# Designing a minibinder against a willow protein

The target is a pectinesterase inhibitor domain-containing protein from Salix.

Target sequence: MEDYGFCNRVFHENMESPEIDHVGLTAIAMEQTITNATSTHEYISDLLRRTTDQSLRNVLVACENAFGIVESSFGAAMQSFHRKEYDDMLKLEQVAPRAQASCETSFTAPPSPPNPLLERNREMRILITMAIVSGKEILKF

Starting binder sequence: MDERRRRFRRRRRRRRLRRRARERRREREDDDDDDDDEDEEDRREELKEILEEMFREIAKYLGGDVSEDDREFAIKIFFRFA

A model of the two together, with the target as the first chain:
């Protein structure tokens, strides 16, 4: 759980922020997706340095590739977003769900090693969905 | 389904009314407190609508209901920068 001091700072910053609309929410979701993917990529790299079990290593390599794809696709989507090319942004964002799911699926295939990425994958799935849903709302205007 | 469209039309109507009230305010200066409250309420309703849609989409990926932890995570993200 985030500490109380952090929550207070976030609320104060939000009260001073510009008007929030679908464009702003999409930017937030995309930035958080990239941040999460970068953080998770580093976490996987650290796990690989410490993991000797080959079955877990095989899954972690697949996941490292998957989070790299999420990072790259959302980076490109962010560029389209800045150009106000929202159809292209959504096409690029739509690459990420399959990539993220491939990491999750890798943990369920035999021999099904313990999953150290369970929460990170859950959060990534939510963030990707937030960006896609909010981005689609932009196009409705 | 139809509720989302009705809420959206109400928000659009409220925005038009507030814009006209702001134009009148520039002439008078005394009637602005209610307009600020209505603008804030519209932003909150719009955010709620987006979150409800997101929770439906998230439920599709999870194969079930959206947990309270997932809802708190999503809300925290948007409130962090909203």
């Amino acid at each position: 759980m985030e500490d109380y001091g952090f929550c207070n700072r976030v609320f104060h910053e939000n009260m001073e922020s510009p008007e929030i609309d679908h464009v702003g929410l999409t930017a937030i979701a995309m930035e958080q997706t990239i941040t999460n993917a970068t953080s998770t990529h580093e976490y996987i790299s650290d796990l690989l340095r410490r993991t000797t079990d080959q079955s877990l290593r095989n899954v972690l390599v697949a996941c490292e590739n998957a989070f790299g794809i999420v990072e790259s696709s959302f980076g490109a989507a962010m560029q389209s977003f800045h150009r106000k090319e929202y159809d292209d942004m959504l096409k690029l964002e739509q690459v990420a769900p399959r990539a993220q799911a491939s990491c999750e699926t890798s943990f369920t295939a035999p021999p099904s090693p313990p999953n150290p990425l369970l929460e990170r994958n859950r959060e990534m799935r939510i963030l990707i969905t937030m960006a896609i849903v909010s981005g689609k709302e932009i196009l409705k205007f | 389904m139809d509720e989302r469209r009705r809420r959206f039309r109400r928000r659009r109507r409220r925005r038009r009314l507030r814009r006209r009230a702001r134009e009148r305010r520039r002439e008078r200066e005394d009637d602005d407190d209610d307009d600020d409250d209505e603008d804030e309420e519209d932003r909150r309703e719009e955010l709620k609508e987006i979150l409800e849609e997101m929770f439906r989409e998230i439920a599709k990926y999870l194969g079930g209901d959206v947990s309270e932890d997932d809802r708190e995570f999503a809300i925290k993200i948007f409130f962090r920068f909203a």

All structures and binding outcomes here are computed predictions, not measurements.

## The faces of helices 2 and 3

Round 1 tries E53G+F73H on the starting design, our first parent sequence. Should these changes be made, predicted recognition of the target will deteriorate sharply. The binder's F73 lies against target residues E123, I126 and L127, while its E53 only grazes the target's V133. The variant cannot be placed reliably. Histidine may be too polar for that patch, and glycine may loosen helix 2.

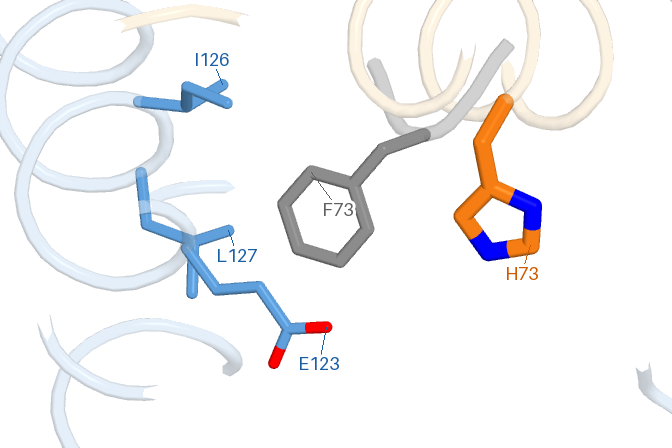
F73H overlaid on the parent's pose beside target E123, I126 and L127, with the old side chain gray, the new one orange and target residues blue. Throughout, dashed lines are the polar contacts of just the one model drawn; the text follows the consensus of the predictions, so the two can differ.

In round 2, F78T appears to impair predicted binding. The parent's F78 rests on the target's L25 and M130, and with threonine no convincing complex forms. A small polar side chain probably cannot span these hydrophobic residues.

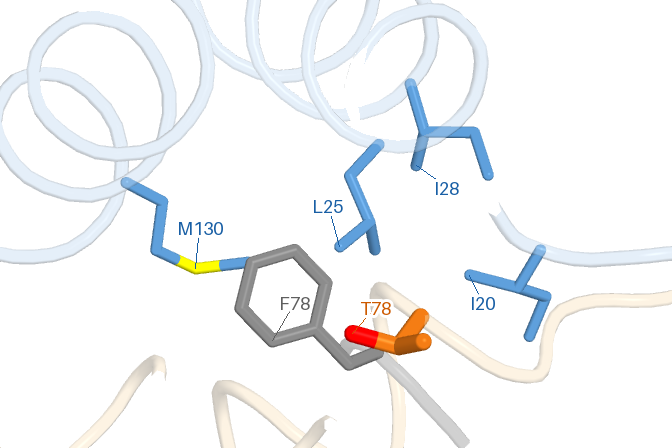
F78T near target I20, L25, I28 and M130.

For round 3's S67A+A82G variant, we'd expect weaker binding than the parent's. Binder S67 only brushes target R122, and the backbone of binder A82 hydrogen-bonds to target N14. The variant's placement is uncertain, and since glycine could make the same backbone bond, the contacts leave the loss unexplained.

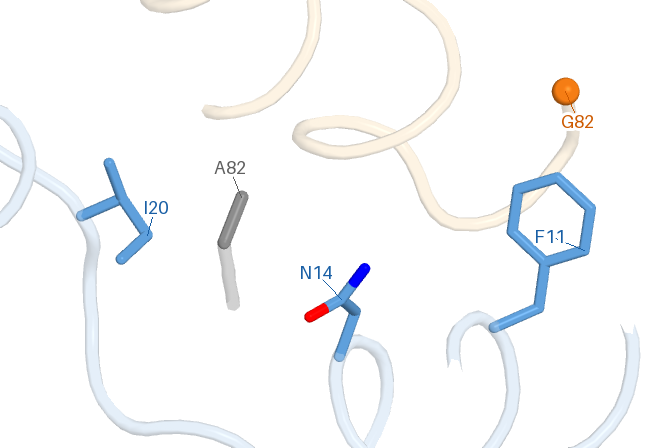
A82G overlaid on the parent's pose near target F11, N14 and I20.

Modelled binding deteriorates after round 4's R43K+A74E. Binder R43 hardly reaches target E19, whereas binder A74 sits against target M130. No dependable binding position emerges. Crowding a charge against methionine is the likelier problem, though the changes are not tested separately.

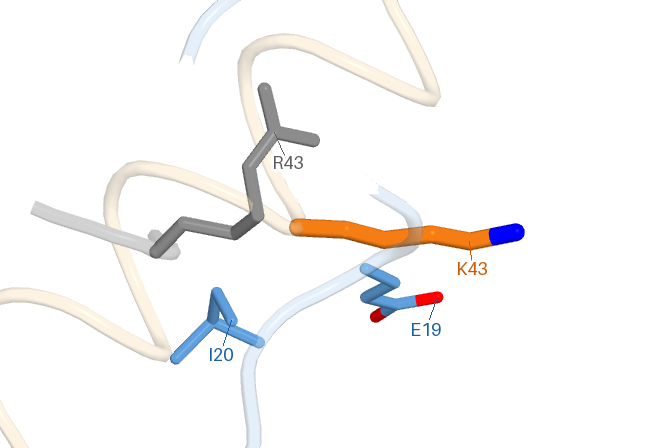
R43K overlaid on the parent's pose near target E19 and I20.

## The ends of helices 2 and 3

Should round 5's Y61K+L62A be made, recognition is predicted to deteriorate. The parent's Y61 covers target P97, R125 and T129, and its L62 also leans on that arginine. The variant has no reliable fit, perhaps because it gives up hydrophobic surface while bringing a positive charge near the arginine.

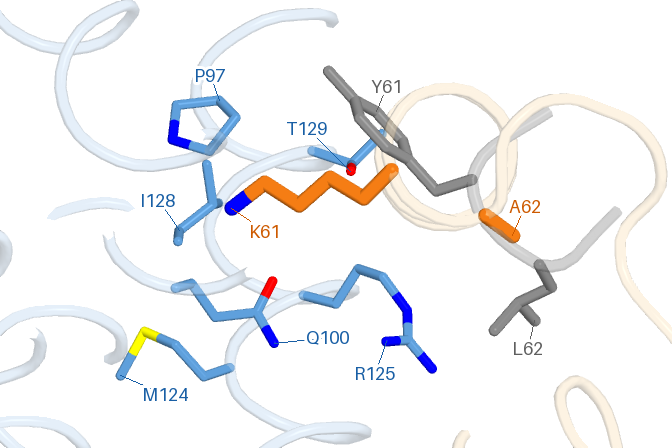
Y61K+L62A overlaid on the parent's pose near target P97, R125 and T129.

In round 6, Y61T appears to have little effect on predicted binding. The binder shifts, and threonine only skims target R125 and T129. The ring thus seems dispensable, pointing to the lysine, L62A or their combination as the trouble in round 5. The parent sequence stays.

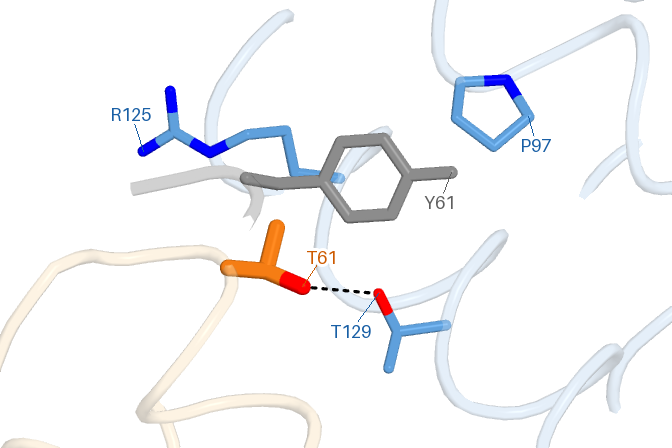
Y61T beside target P97, R125 and T129.

For round 7's F79T variant, we'd expect stronger binding than the parent's. Binder F79 contributes a backbone hydrogen bond to target N14, while threonine makes no lasting contact. The binder repositions, bringing its I50 onto target I20 and its I58 onto target M130, although its E57 now approaches the like-charged target E137. The benefit may come from this new packing. F79T joins the parent sequence.

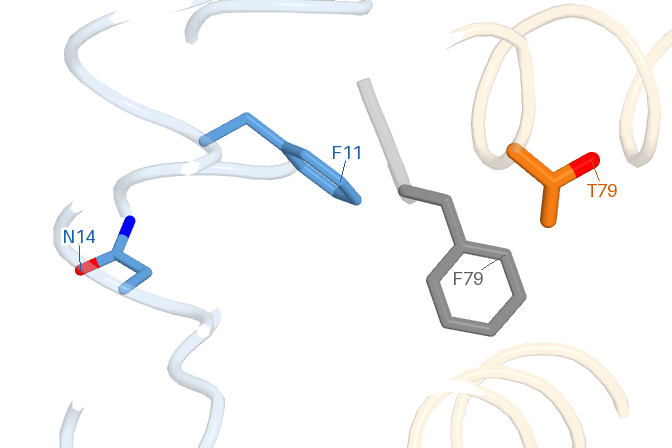
F79T near target F11 and N14.

## Around the target's I20 and its R122 to V133 helix

Predicted binding deteriorates after L47K in round 8. Leucine contacts target I20, and lysine adds target F11 and E19 and a hydrogen bond to the backbone of target S17. But the binder moves, parting its I50 from target I20 and its F78 from target I28. Those hydrophobic losses plausibly outweigh the local gains.

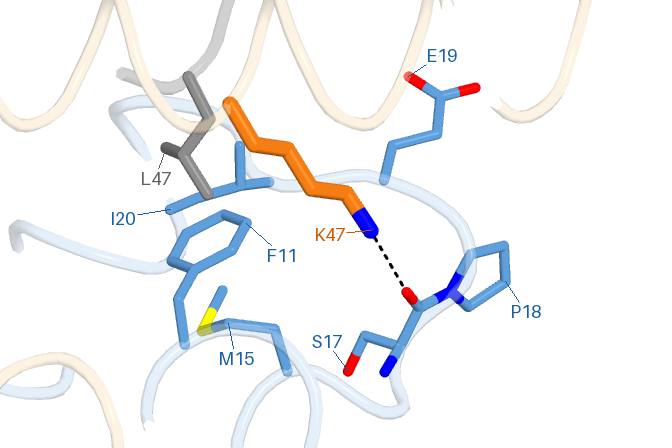
L47K near target F11, S17, E19 and I20, with the parent overlaid on the new pose.

Should D70T be made, as in round 9, modelled recognition will deteriorate. Binder D70 forms salt bridges with target R122 and R125 and touches target I126. Threonine keeps only the isoleucine contact. The shifted binder gains packing on target V10 and F6, but its I58 leaves target M130. A negative charge seems valuable beside these arginines.

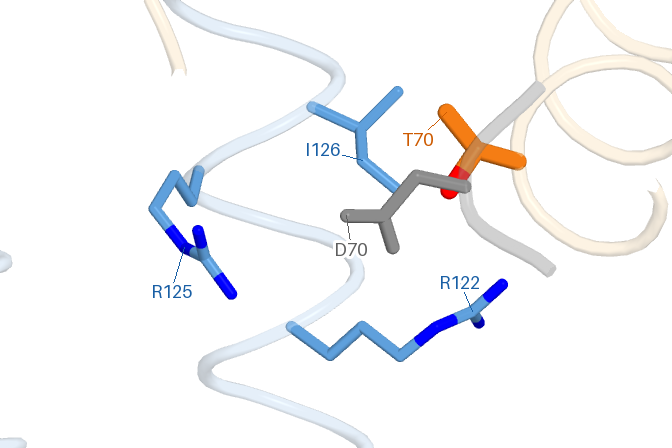
D70T beside target R122, R125 and I126.

Round 10's Y61E appears to leave predicted binding about the same, and is not kept. In the current parent, tyrosine hydrogen-bonds to target Q94 and lies on target T129 and I132. Glutamate retains just the threonine contact. A shift brings binder M54 onto target V133 and separates binder E57 from target E137, which may compensate.

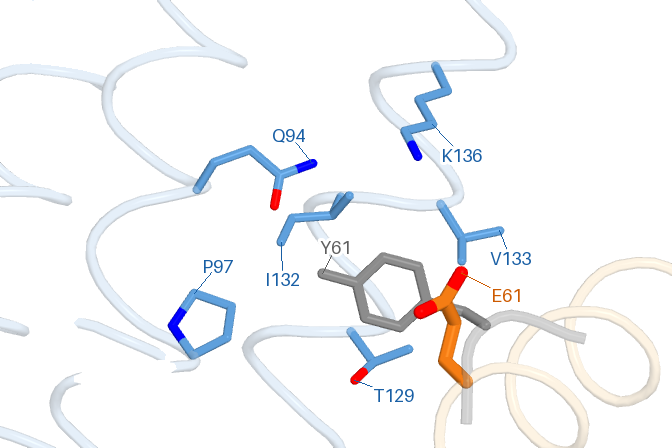
Y61E near target Q94, T129 and I132.

For the R12Q variant of round 11, we'd expect binding on par with the parent's. This helix 1 arginine forms a salt bridge with target E19, which glutamine scarcely reaches. The bridge apparently adds little, as is common for charge pairs exposed to water. The parent sequence is unchanged.

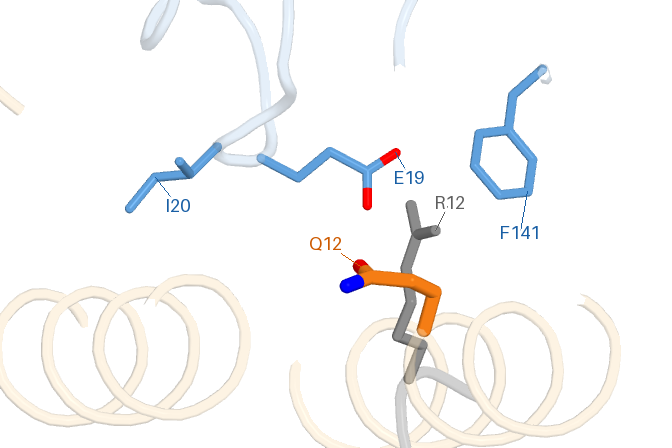
R12Q near target E19, I20 and F141.

Computed binding worsens after round 12's E46N+L47Y. Binder position 46 loses its faint contact with target P18, E19 and I20, while tyrosine meets target I20 just as leucine does. Binder E53 also comes near target E137. That repulsion might contribute, but neither change can be singled out.

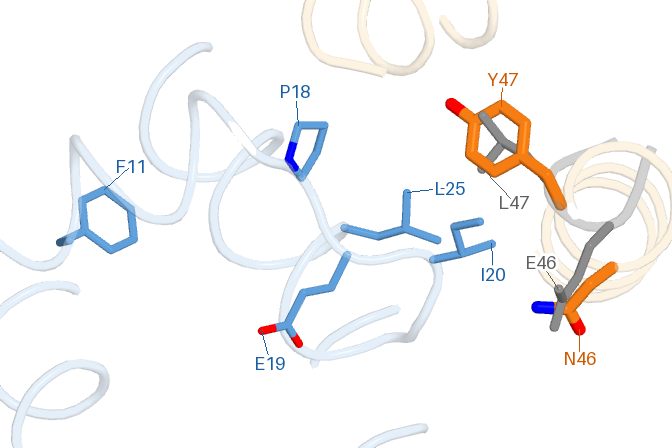
E46N+L47Y near target P18, E19 and I20.

Should round 13's I58F be made, predicted recognition will continue essentially unaltered. Both side chains contact target T129, M130 and V133, so this hydrophobic site seems to have room for a ring. Elsewhere, binder M54 gains target V133, while binder L62 loses target T129. The parent keeps isoleucine.

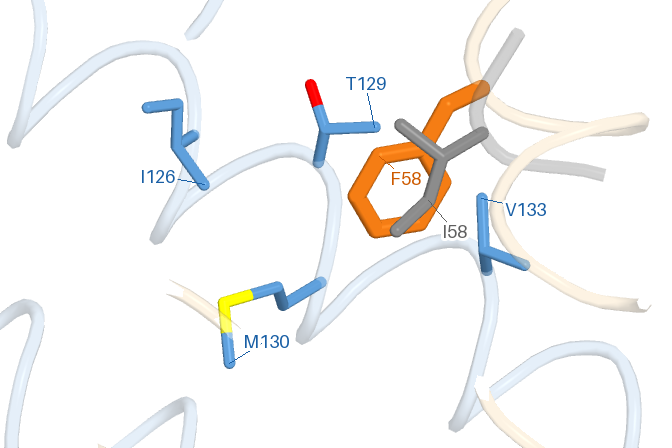
I58F against target I126, T129, M130 and V133.

## The charged patch and the hydrophobic face

Predicted binding improves greatly after D69R+R80K in round 14. Binder D69 only grazes target R122. Arginine lies along that residue, despite their like charges, and forms a salt bridge with target E119. As the binder shifts, its D65 gains a salt bridge and a backbone hydrogen bond with target R125, and its E57 moves away from target E137. Binder position 80 has no stable contact either way, so D69R is the more plausible cause, though it is not tested alone. Both changes enter the parent sequence.

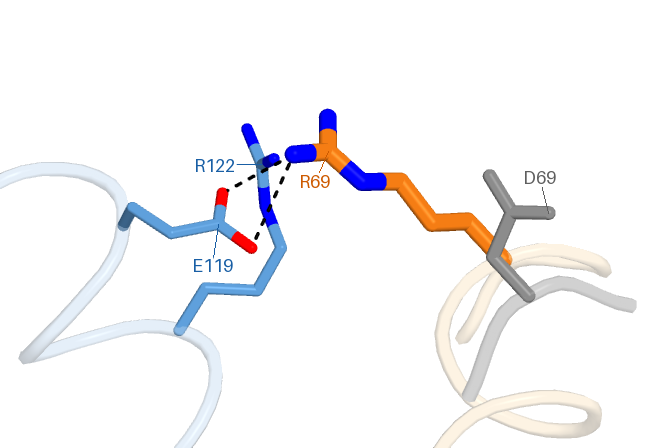
D69R beside target E119 and R122.

For round 15's R69E+F81L variant, we'd expect far weaker binding than the new parent's. Glutamate pairs with target R122 but faces the like charge of target E119, and binder D65 and D70 lose their bridges to target R125. At binder position 81, leucine keeps target I28 and trades target Q32 for F11. The disrupted charge network and the missing ring could both matter.

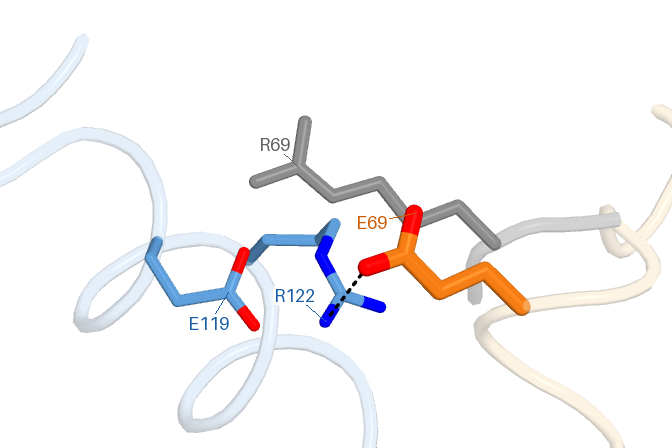
R69E beside target E119 and R122.

Modelled binding deteriorates sharply after round 16's L47I+F81L. Binder position 47 has no persistent contact before or after. The parent's F81 rests on target I28 and Q32, and here leucine holds neither. The binder also shifts, pulling its I58 off target M130 and V133 and its Y61 off target I132. The ring may help seat the whole interface.

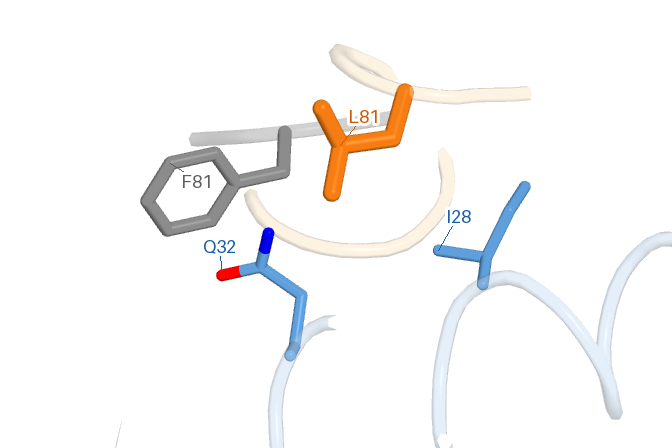
F81L near target I28 and Q32, with the parent overlaid on the new pose.

Should M54V be made, as in round 17, predicted recognition will fall steeply. Methionine reaches target H22, V133 and S134, while the shorter valine meets target M130 and V133. Despite new contacts elsewhere, the repositioned binder loses its I58 packing on those same residues and its Y61 packing on target T129. Methionine's flexible reach probably matters, and valine is also less suited to a helix.

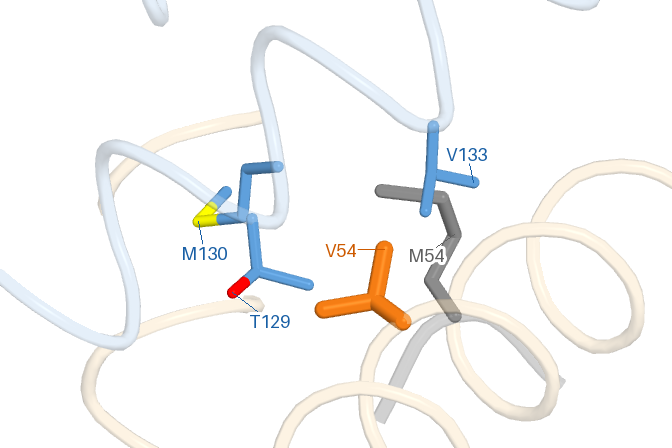
M54V near target T129, M130 and V133, with the parent overlaid on the new pose.

In round 18, L47I alone appears to impair predicted binding. Isoleucine gains contact with target I20, but binder D65 loses its bonds to target R125, and binder I77 leaves target M130. How the change causes these distant losses is unclear. The drop is smaller than in round 16, suggesting that F81L adds harm there.

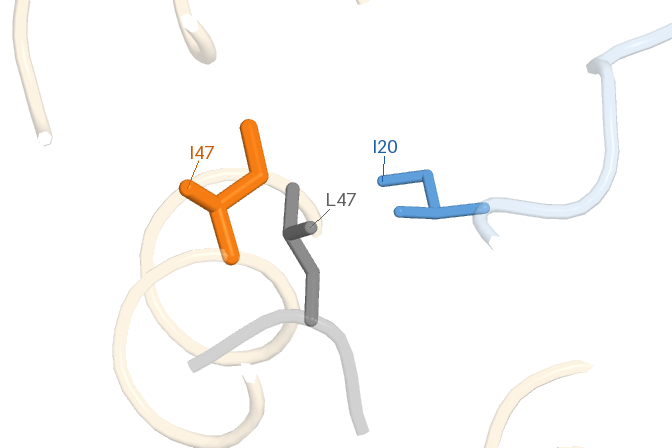
L47I beside target I20.

## The whole interface

The best design is round 14's, carrying D69R+F79T+R80K. It is predicted to bind far better than the starting design, and its interface is modelled with confidence.

Final sequence: MDERRRRFRRRRRRRRLRRRARERRREREDDDDDDDDEDEEDRREELKEILEEMFREIAKYLGGDVSERDREFAIKIFTKFA

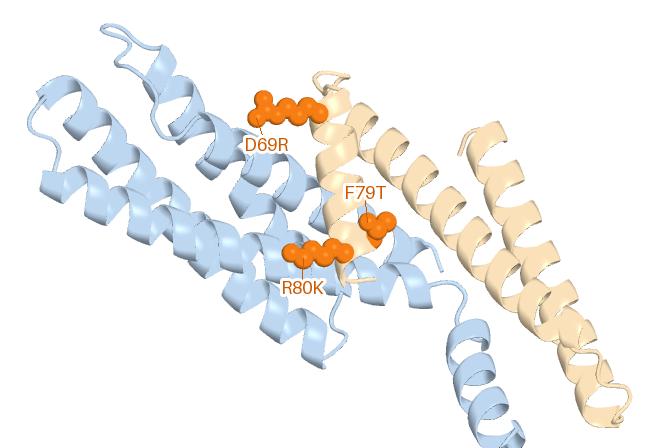
The final complex, with the target pale blue, the binder pale orange and the side chains changed by D69R+F79T+R80K as orange spheres.

The predictions favor a broad hydrophobic face over the target's L25, I28, I126, L127, M130 and V133. On binder helix 2, that means a long, flexible M54 and a bulky hydrophobic residue at 58, either isoleucine or phenylalanine. On helix 3, they favor aromatic rings at 78 and probably 81. Binder L62, F73 and the small A74 also look worth keeping, though the evidence comes from paired changes, and binder I77 packs into this face but is untested.

Beside that face, they favor matched charges: binder R69 toward target E119, and binder D65 and D70 toward target R125. Binder position 79 does better with threonine than phenylalanine, 61 tolerates threonine or glutamate, and 12 tolerates glutamine.

They argue against shrinking the central hydrophobic side chains or making them polar, removing the charge of binder D70, and replacing binder L47, where even substitutions that add contacts weaken predicted binding.